# Designing a nanobody against a DjlA N-terminal domain protein

This site posed a mixed chemical problem: a binder had to cover hydrophobic helical surfaces, satisfy the many acidic side chains among them, and accommodate the exposed backbone of nearby loops. The target was a co-chaperone DjlA N-terminal domain-containing protein from Bacillota. All structures and outcomes here were computed, and none was tested by experiment.

Target sequence: MFLSQLSEKEKNAFISLSVHVSNSNGIFAEEEKVMIQEYCKEMGIPFFDANNAISMDEVVDVFKASELQIKKIVLLETLGLVYSDGEFDSGEKSFINDYAKKIGLTDADVEKTTVAIKEYLDALKKVTEVIA

Starting nanobody: QVQLVESGGGLVQAGDSLTLSCAASGRGFSLYSMGWFRQHPGKEREFVASISSSGDSTYYADSVKGRFTISRDDVKNMVYLQMNSLKPEDTAVYYCAARRWVYLGGFLRRKTYWGQGTQVTVSS

Predicted structure:
């Protein structure tokens, strides 16, 4: 939703992060290509090769230096990625929690962001159910 | 939109082989990545194996590498898990899963469809 606010460097780091999150507990390889295509579309990037994804250490270095709003946008988007039908995938959620600590987000920041995305996506599910 | 029904579970002895099947019905089977997960008593589901929608890429959990093989048949809309050299530790409910990405409400999300599960019990 808010990924267009990232700088070019931050956009590349975000796609790299999403690749690492998707790989944390087993990956569907074709699933990764589709994910990258959708993120490139939102961010206005013409192409991203998964083989050019930067390391998690490099991802942490980028977002550790980012403004707090950007850290929260990235957290919000990655939590949304691993949310399905009222639940977060526990392995991917644990990976995201570790990442958030490494970039300097507080437990309160993570909790508030987690509640917000859950409430939004649950409300979206209700809206889609009404018109079904 | 896809419905998944597993079969082929049962009681076997350690060292035996077993083939699980997953019949997919509904639209667009070829669009989904397919996988197998398992759930031990009192634990969360864990990843076992997956195969890409094209069939070109497969992935396995370390605990099953070299023993289990996933395959798909897009003509019959079937996914298979060949399980060789079974161990008591493989005892679990095995679930077939179908996944794809959905962009909705400004967020990209995975959509996962699950089967009902089939019990595999490996006695020593």
């Amino acid at each position: 939703m808010f990924l267009s606010q990232l700088s070019e460097k931050e956009k590349n780091a975000f796609i790299s992060l999403s690749v690492h999150v998707s790989n944390s507990n087993g990956i569907f390889a074709e699933e990764e290509k589709v994910m990258i295509q959708e993120y490139c579309k939102e961010m206005g990037i013409p192409f991203f090769d998964a083989n050019n994804a930067i390391s998690m250490d490099e991802v942490v270095d980028v977002f550790k230096a980012s403004e707090l709003q950007i850290k929260k946008i990235v957290l919000l988007e990655t939590l949304g990625l691993v949310y399905s039908d009222g639940e977060f995938d526990s392995g991917e959620k644990s990976f995201i929690n570790d990442y958030a600590k490494k970039i300097g987000l507080t437990d309160a920041d993570v909790e508030k962001t987690t509640v917000a995305i859950k409430e939004y996506l649950d409300a979206l599910k209700k809206v889609t159910e009404v018109i079904a | 939109q896809v419905q998944l029904v597993e079969s082929g579970g049962g009681l076997v002895q350690a060292g035996d082989s077993l083939t699980l099947s997953c019949a997919a019905s509904g639209r667009g089977f070829s669009l989904y990545s397919m996988g197998w997960f398992r759930q031990h008593p009192g634990k969360e589901r864990e990843f076992v194996a997956s195969i890409s929608s094209s069939g070109d890429s497969t992935y396995y959990a370390d605990s099953v590498k070299g023993r289990f093989t996933i395959s798909r048949d897009d003509v019959k809309n079937m996914v298979y898990l060949q399980m060789n050299s079974l161990k008591p530790e493989d005892t679990a409910v095995y679930y077939c899963a179908a996944r794809r990405w959905v962009y909705l409400g400004g967020f990209l999300r995975r959509k996962t469809y699950w089967g009902q599960g089939t019990q595999v019990t490996v006695s020593s």

Numbering runs sequentially along each chain, without an antibody scheme. Each step edited the nanobody serving as the current lead and was compared with it.

## Step 1: Y59E+L108I

Y59E+L108I left predicted affinity about level, so the starting design remained the current lead. In CDR2, glutamate only grazed target I27 and A29, where tyrosine had rested. In CDR3, isoleucine kept leucine's contacts with target M35, E38 and Y39, as suits a similarly sized aliphatic group.

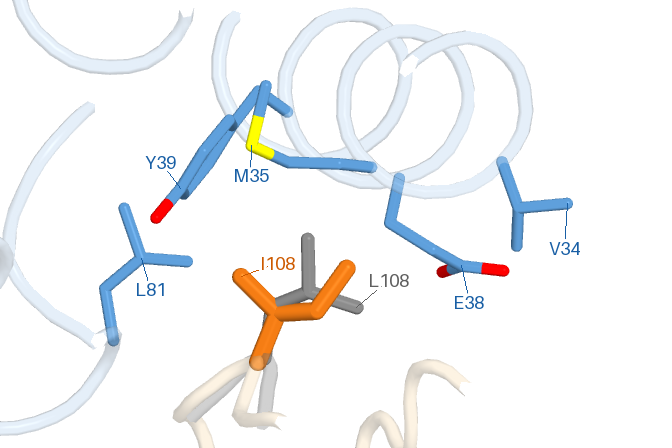
L108I is shown near target M35, E38 and Y39, with the old side chain gray, the new one orange and target residues blue. These views use one predicted model apiece and draw its polar contacts as dashes; the text follows the consensus of the predictions, so the two can differ.

## Step 2: Y59V

With Y59V, predicted affinity rose, making this the current lead. Valine gave up most of tyrosine's contact with target I27 and A29. However, binder framework residue F47 shifted from target G26 onto I27, and binder R110 gained a backbone hydrogen bond to target S84. The smaller side chain may have let the surfaces settle differently.

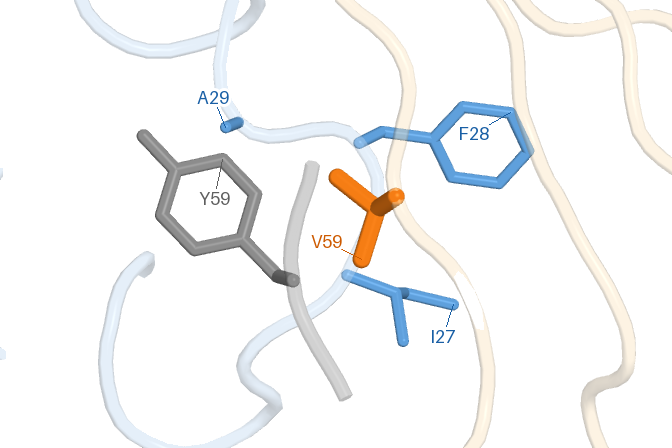
Y59V is shown with target I27, F28 and A29.

## Step 3: V59I+K111N

V59I+K111N performed much like the current lead in silico and was not kept. Isoleucine reached target F28. Asparagine in CDR3 lost lysine's salt bridge to target D85 but also removed a positive charge near target K125, so gains and losses may have cancelled.

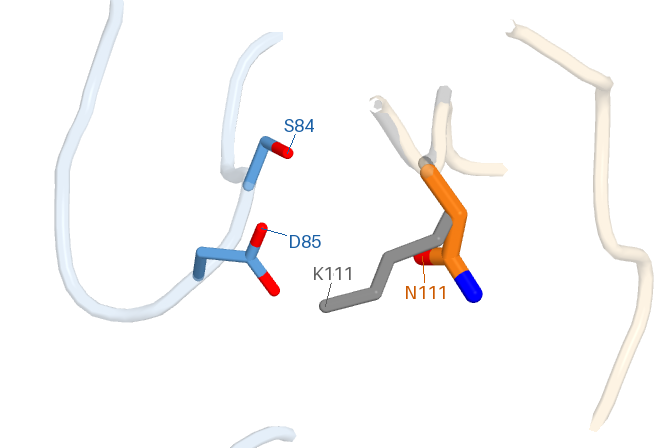
K111N is shown with target S84 and D85.

## Step 4: G105F

G105F sent predicted affinity down sharply and was discarded. The CDR3 glycine had hydrogen-bonded through its backbone to target Y120. The variant yielded no reliable bound model, so crowding by the ring or loss of glycine's backbone freedom could only be suspected.

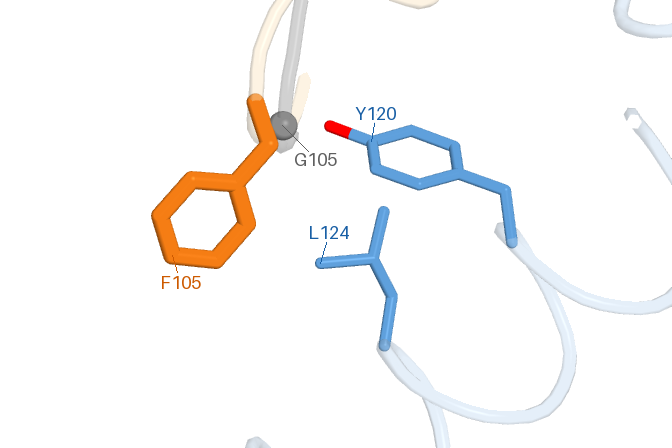
G105F is shown with target Y120 and L124.

## Step 5: S52K+F107I

Predicted affinity held roughly steady with S52K+F107I, and the current lead stood. Lysine in CDR2 lay against target A29 and E31, whereas serine had touched E30. Isoleucine in CDR3 retained phenylalanine's contacts with target M1, E77, I117 and Y120 but lost L76. Target E31 traded salt bridges with binder R99 and R110 for hydrogen bonds with binder S53.

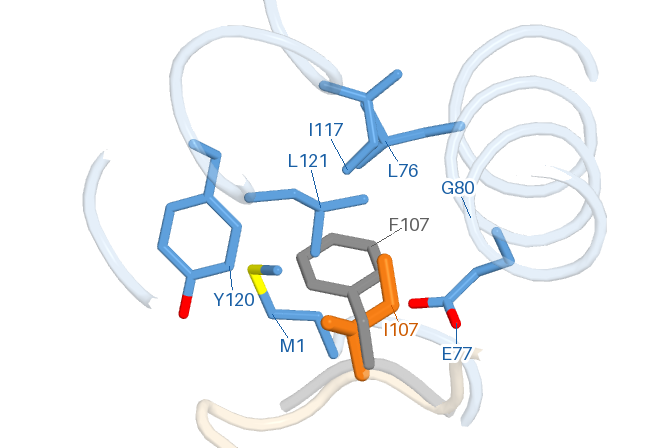
F107I is shown among target M1, L76, E77, I117 and Y120.

## Step 6: G105Y+K111L

G105Y+K111L underperformed badly in silico and was dropped. Tyrosine added bulk at the glycine bonded to target Y120, while leucine removed the charge paired with target D85. No dependable pose emerged, though step 4 made the ring the likelier cause.

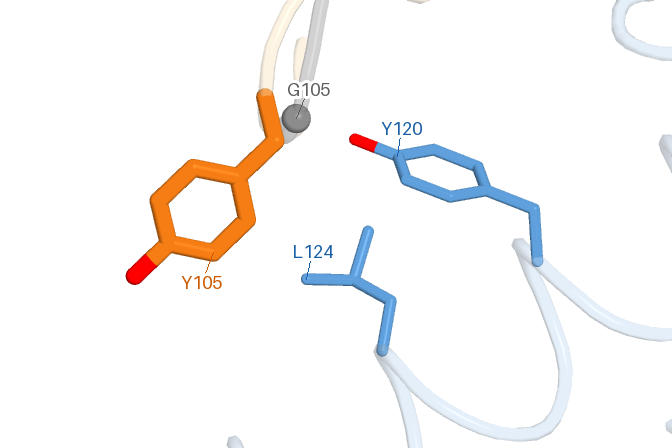
G105Y is shown with target Y120 and L124.

## Step 7: Y103M+G106D

Under Y103M+G106D, predicted affinity fell steeply, leaving the current lead in place. Both edits lay in CDR3, where tyrosine had hydrogen-bonded to target E42 and glycine had paired backbones with target M1. Methionine lacked the hydroxyl, and aspartate brought negative charge to an acidic site. The complex could not be modelled with confidence, and neither edit was isolated.

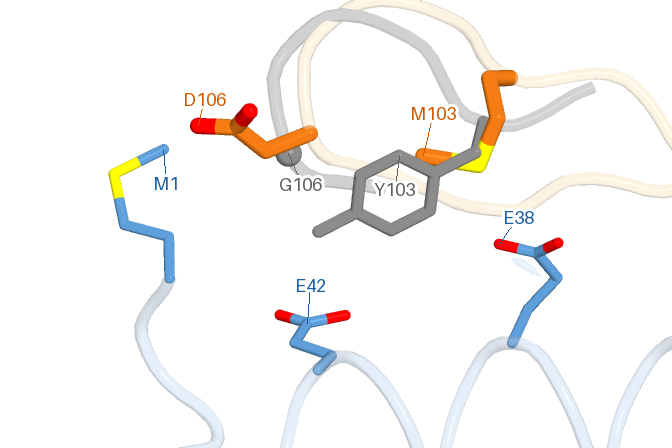
G106D and Y103M are shown with target M1, E38 and E42.

## Step 8: W101V

W101V outperformed the current lead in silico and replaced it. The CDR3 tryptophan had covered target E31, V34, M35 and L81 and hydrogen-bonded to the E31 backbone; valine touched only E31 and V34. Although E31 lost its salt bridges to binder R99 and R110, binder S33 gained hydrogen bonds to target E30 and E31, and framework F37 reached target N25. Removing the bulky ring plausibly let these neighbors approach.

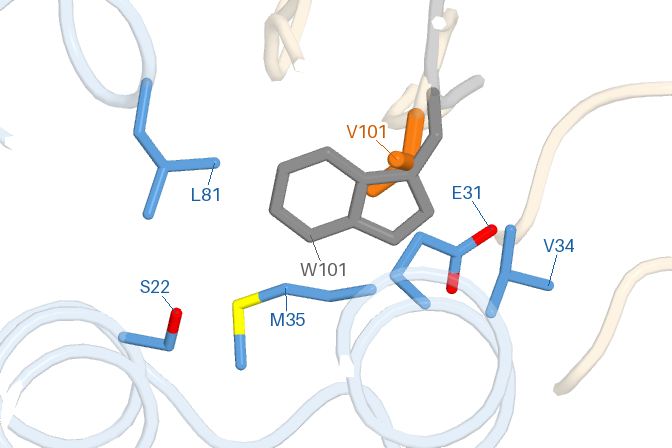
W101V is shown with target E31, V34, M35 and L81.

## Step 9: V59Y+G105Y

V59Y+G105Y lowered predicted affinity and was set aside. Binder Y59 regained target A29, while binder Y105 kept the backbone bond to target Y120 and lay against L124 and T128. Meanwhile, binder L104 lost target L124, and binder F37 lost target N25 and G26. The ring at 105 could thus fit, apparently by displacing a neighbor, but undoing Y59V may also have contributed to the decline.

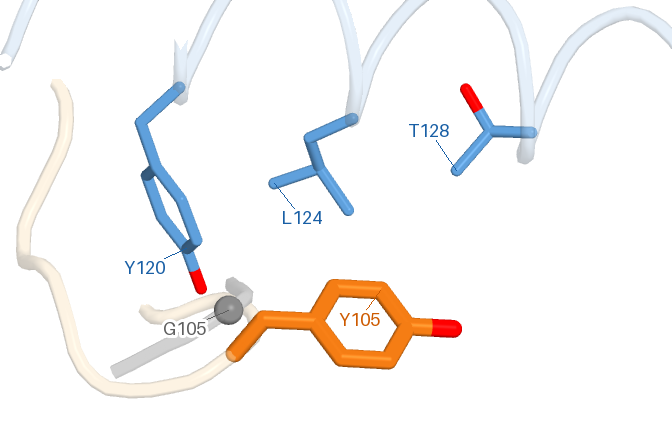
G105Y is shown with target Y120, L124 and T128.

## Step 10: L108F

L108F caused a large fall in predicted affinity and was not retained. Phenylalanine kept leucine's contacts with target M35, E38, Y39 and L81 and added V34. Elsewhere some contacts formed, but binder S33 and R99 lost hydrogen bonds to target E31 and N25, respectively. The rigid ring may have shifted the whole interface.

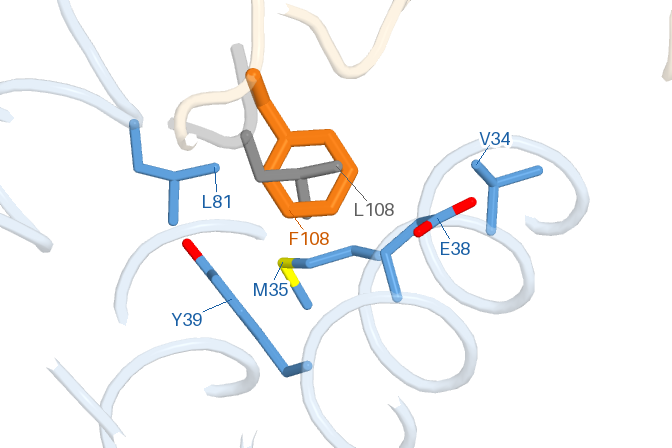
L108F is shown among target V34, M35, E38, Y39 and L81.

## Step 11: L108H+T112I

L108H+T112I also underperformed by a wide margin in silico, and the current lead stayed. Histidine hydrogen-bonded to target E42 and the L81 backbone but lost leucine's packing against M35 and L81. Isoleucine in CDR3, like threonine, merely brushed the target near S84. Binder S33 lost its bonds to target E30 and E31. Together with step 10, this suggested that rings suited position 108 poorly.

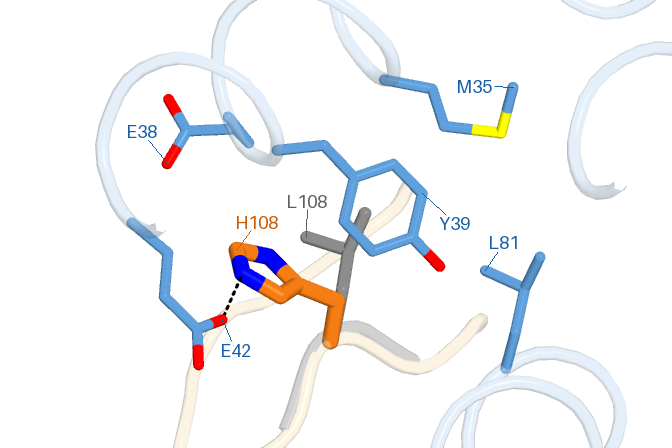
L108H is shown with target M35, E38, Y39, E42 and L81.

## Step 12: Y103R+R110M

Predicted affinity rose with Y103R+R110M, which became the current lead. Arginine at 103 replaced tyrosine's hydrogen bond to target E42 with salt bridges to E38 and E42. Methionine at 110, also in CDR3, gave up a salt bridge to target E92 but nestled against S22 and L81, keeping the backbone bond with L81. Each seemed matched to its surroundings, although their contributions were not separated.

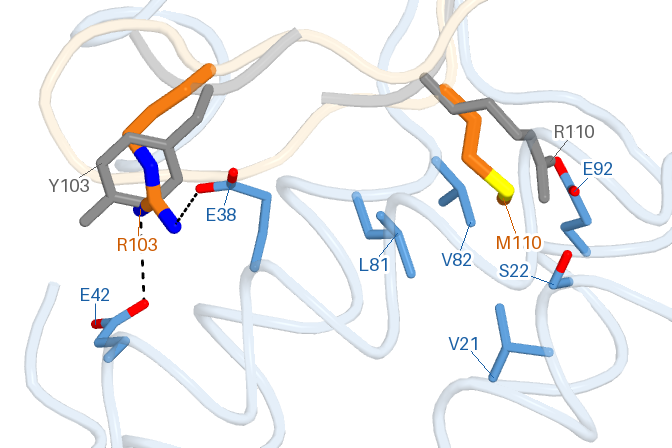
R110M and Y103R are shown with target S22, E38, E42, L81 and E92.

## Step 13: S33G+G105K

S33G+G105K fell far below the current lead in predicted affinity and was discarded. In CDR1, serine had touched target F28 and hydrogen-bonded to E30 and E31; glycine offered only a backbone bond to E31. Lysine kept the backbone bond to target Y120 and reached L124. The missing hydroxyl, the bulk at 105, or both could have been responsible.

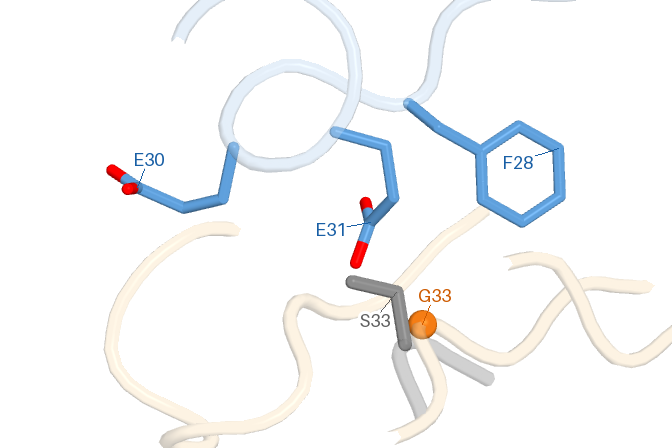
S33G is shown with target F28, E30 and E31.

## Step 14: R99I+R100K

After R99I+R100K, predicted affinity dropped markedly, and the pair was left out. At CDR3 position 99, isoleucine contacted target F28 and E31 but could not reproduce arginine's hydrogen bond to the N25 backbone. Both side chains at 100 scarcely met target E31, so the loss probably arose at 99.

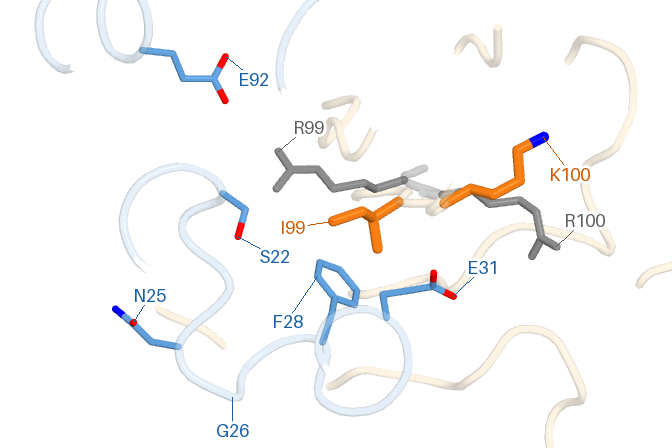
R99I and R100K are shown with target N25, F28 and E31.

## Step 15: S33A+T112Q

S33A+T112Q underperformed the current lead in silico and was not carried forward. Alanine still touched target F28 and E31 but lacked serine's hydrogen bonds to E30 and E31, and binder S53 lost its backbone bond to E30. Glutamine only skimmed target F28 and S84. Losing the hydroxyl seemed the likelier cost.

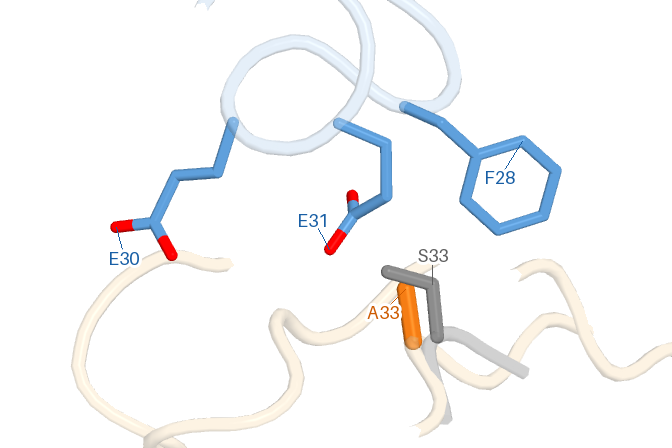
S33A is shown with target F28, E30 and E31.

## Step 16: G28T+T112Q

G28T+T112Q raised predicted affinity and became the current lead. Binder position 28, in CDR1, made no consistent target contact before or after, so contacts did not explain its role. Binder Q112 formed a backbone hydrogen bond to target S84, and binder R99 gained bonds to target S22. Neither edit could be credited alone, but the result strengthened the suspicion of S33A in step 15.

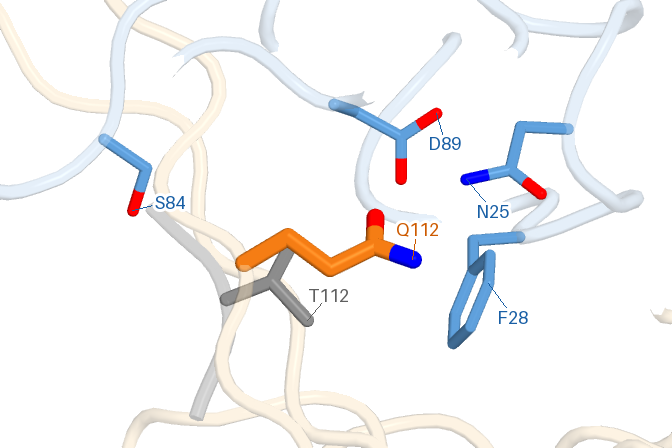
T112Q is shown with target N25, F28, S84 and D89.

## The resulting design

The best design came from step 16 and carried G28T+Y59V+W101V+Y103R+R110M+T112Q. It far outperformed the starting nanobody in silico, with a confidently modelled interface.

Final nanobody: QVQLVESGGGLVQAGDSLTLSCAASGRTFSLYSMGWFRQHPGKEREFVASISSSGDSTVYADSVKGRFTISRDDVKNMVYLQMNSLKPEDTAVYYCAARRVVRLGGFLRMKQYWGQGTQVTVSS

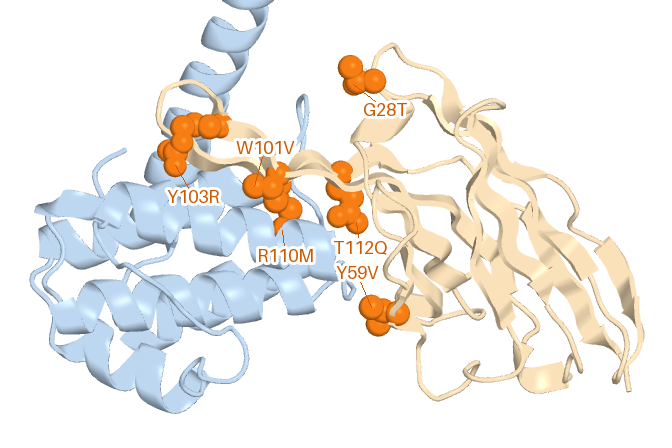
The final complex is shown with the target pale blue, the binder pale orange and side chains that differ from the start as orange spheres.

## What this target wants

The predictions favored a CDR3 that matched the target patch by patch. Arginine at binder 103 paired with target E38 and E42, and arginine at 99 bonded to target S22 and N25. Hydrophobic side chains at binder 107, 108 and 110 lay against target I117 and Y120, M35 and Y39, and L81, respectively. Glycines at binder 105 and 106 made backbone bonds to target Y120 and M1.

Outside CDR3, the favored designs kept small hydroxyl side chains at binder 33 and 53 for target E30 and E31, with framework F37 and F47 against the target's N25–F28 loop. Valine was preferred to the original aromatics at binder 59 and 101, although it touched less of the target.

The predictions argued against rings at binder 108 and large side chains at 105. Less directly, since these came in paired edits, they disfavored aspartate at 106 and removing the hydrogen-bonding groups at 33, 99 or 103.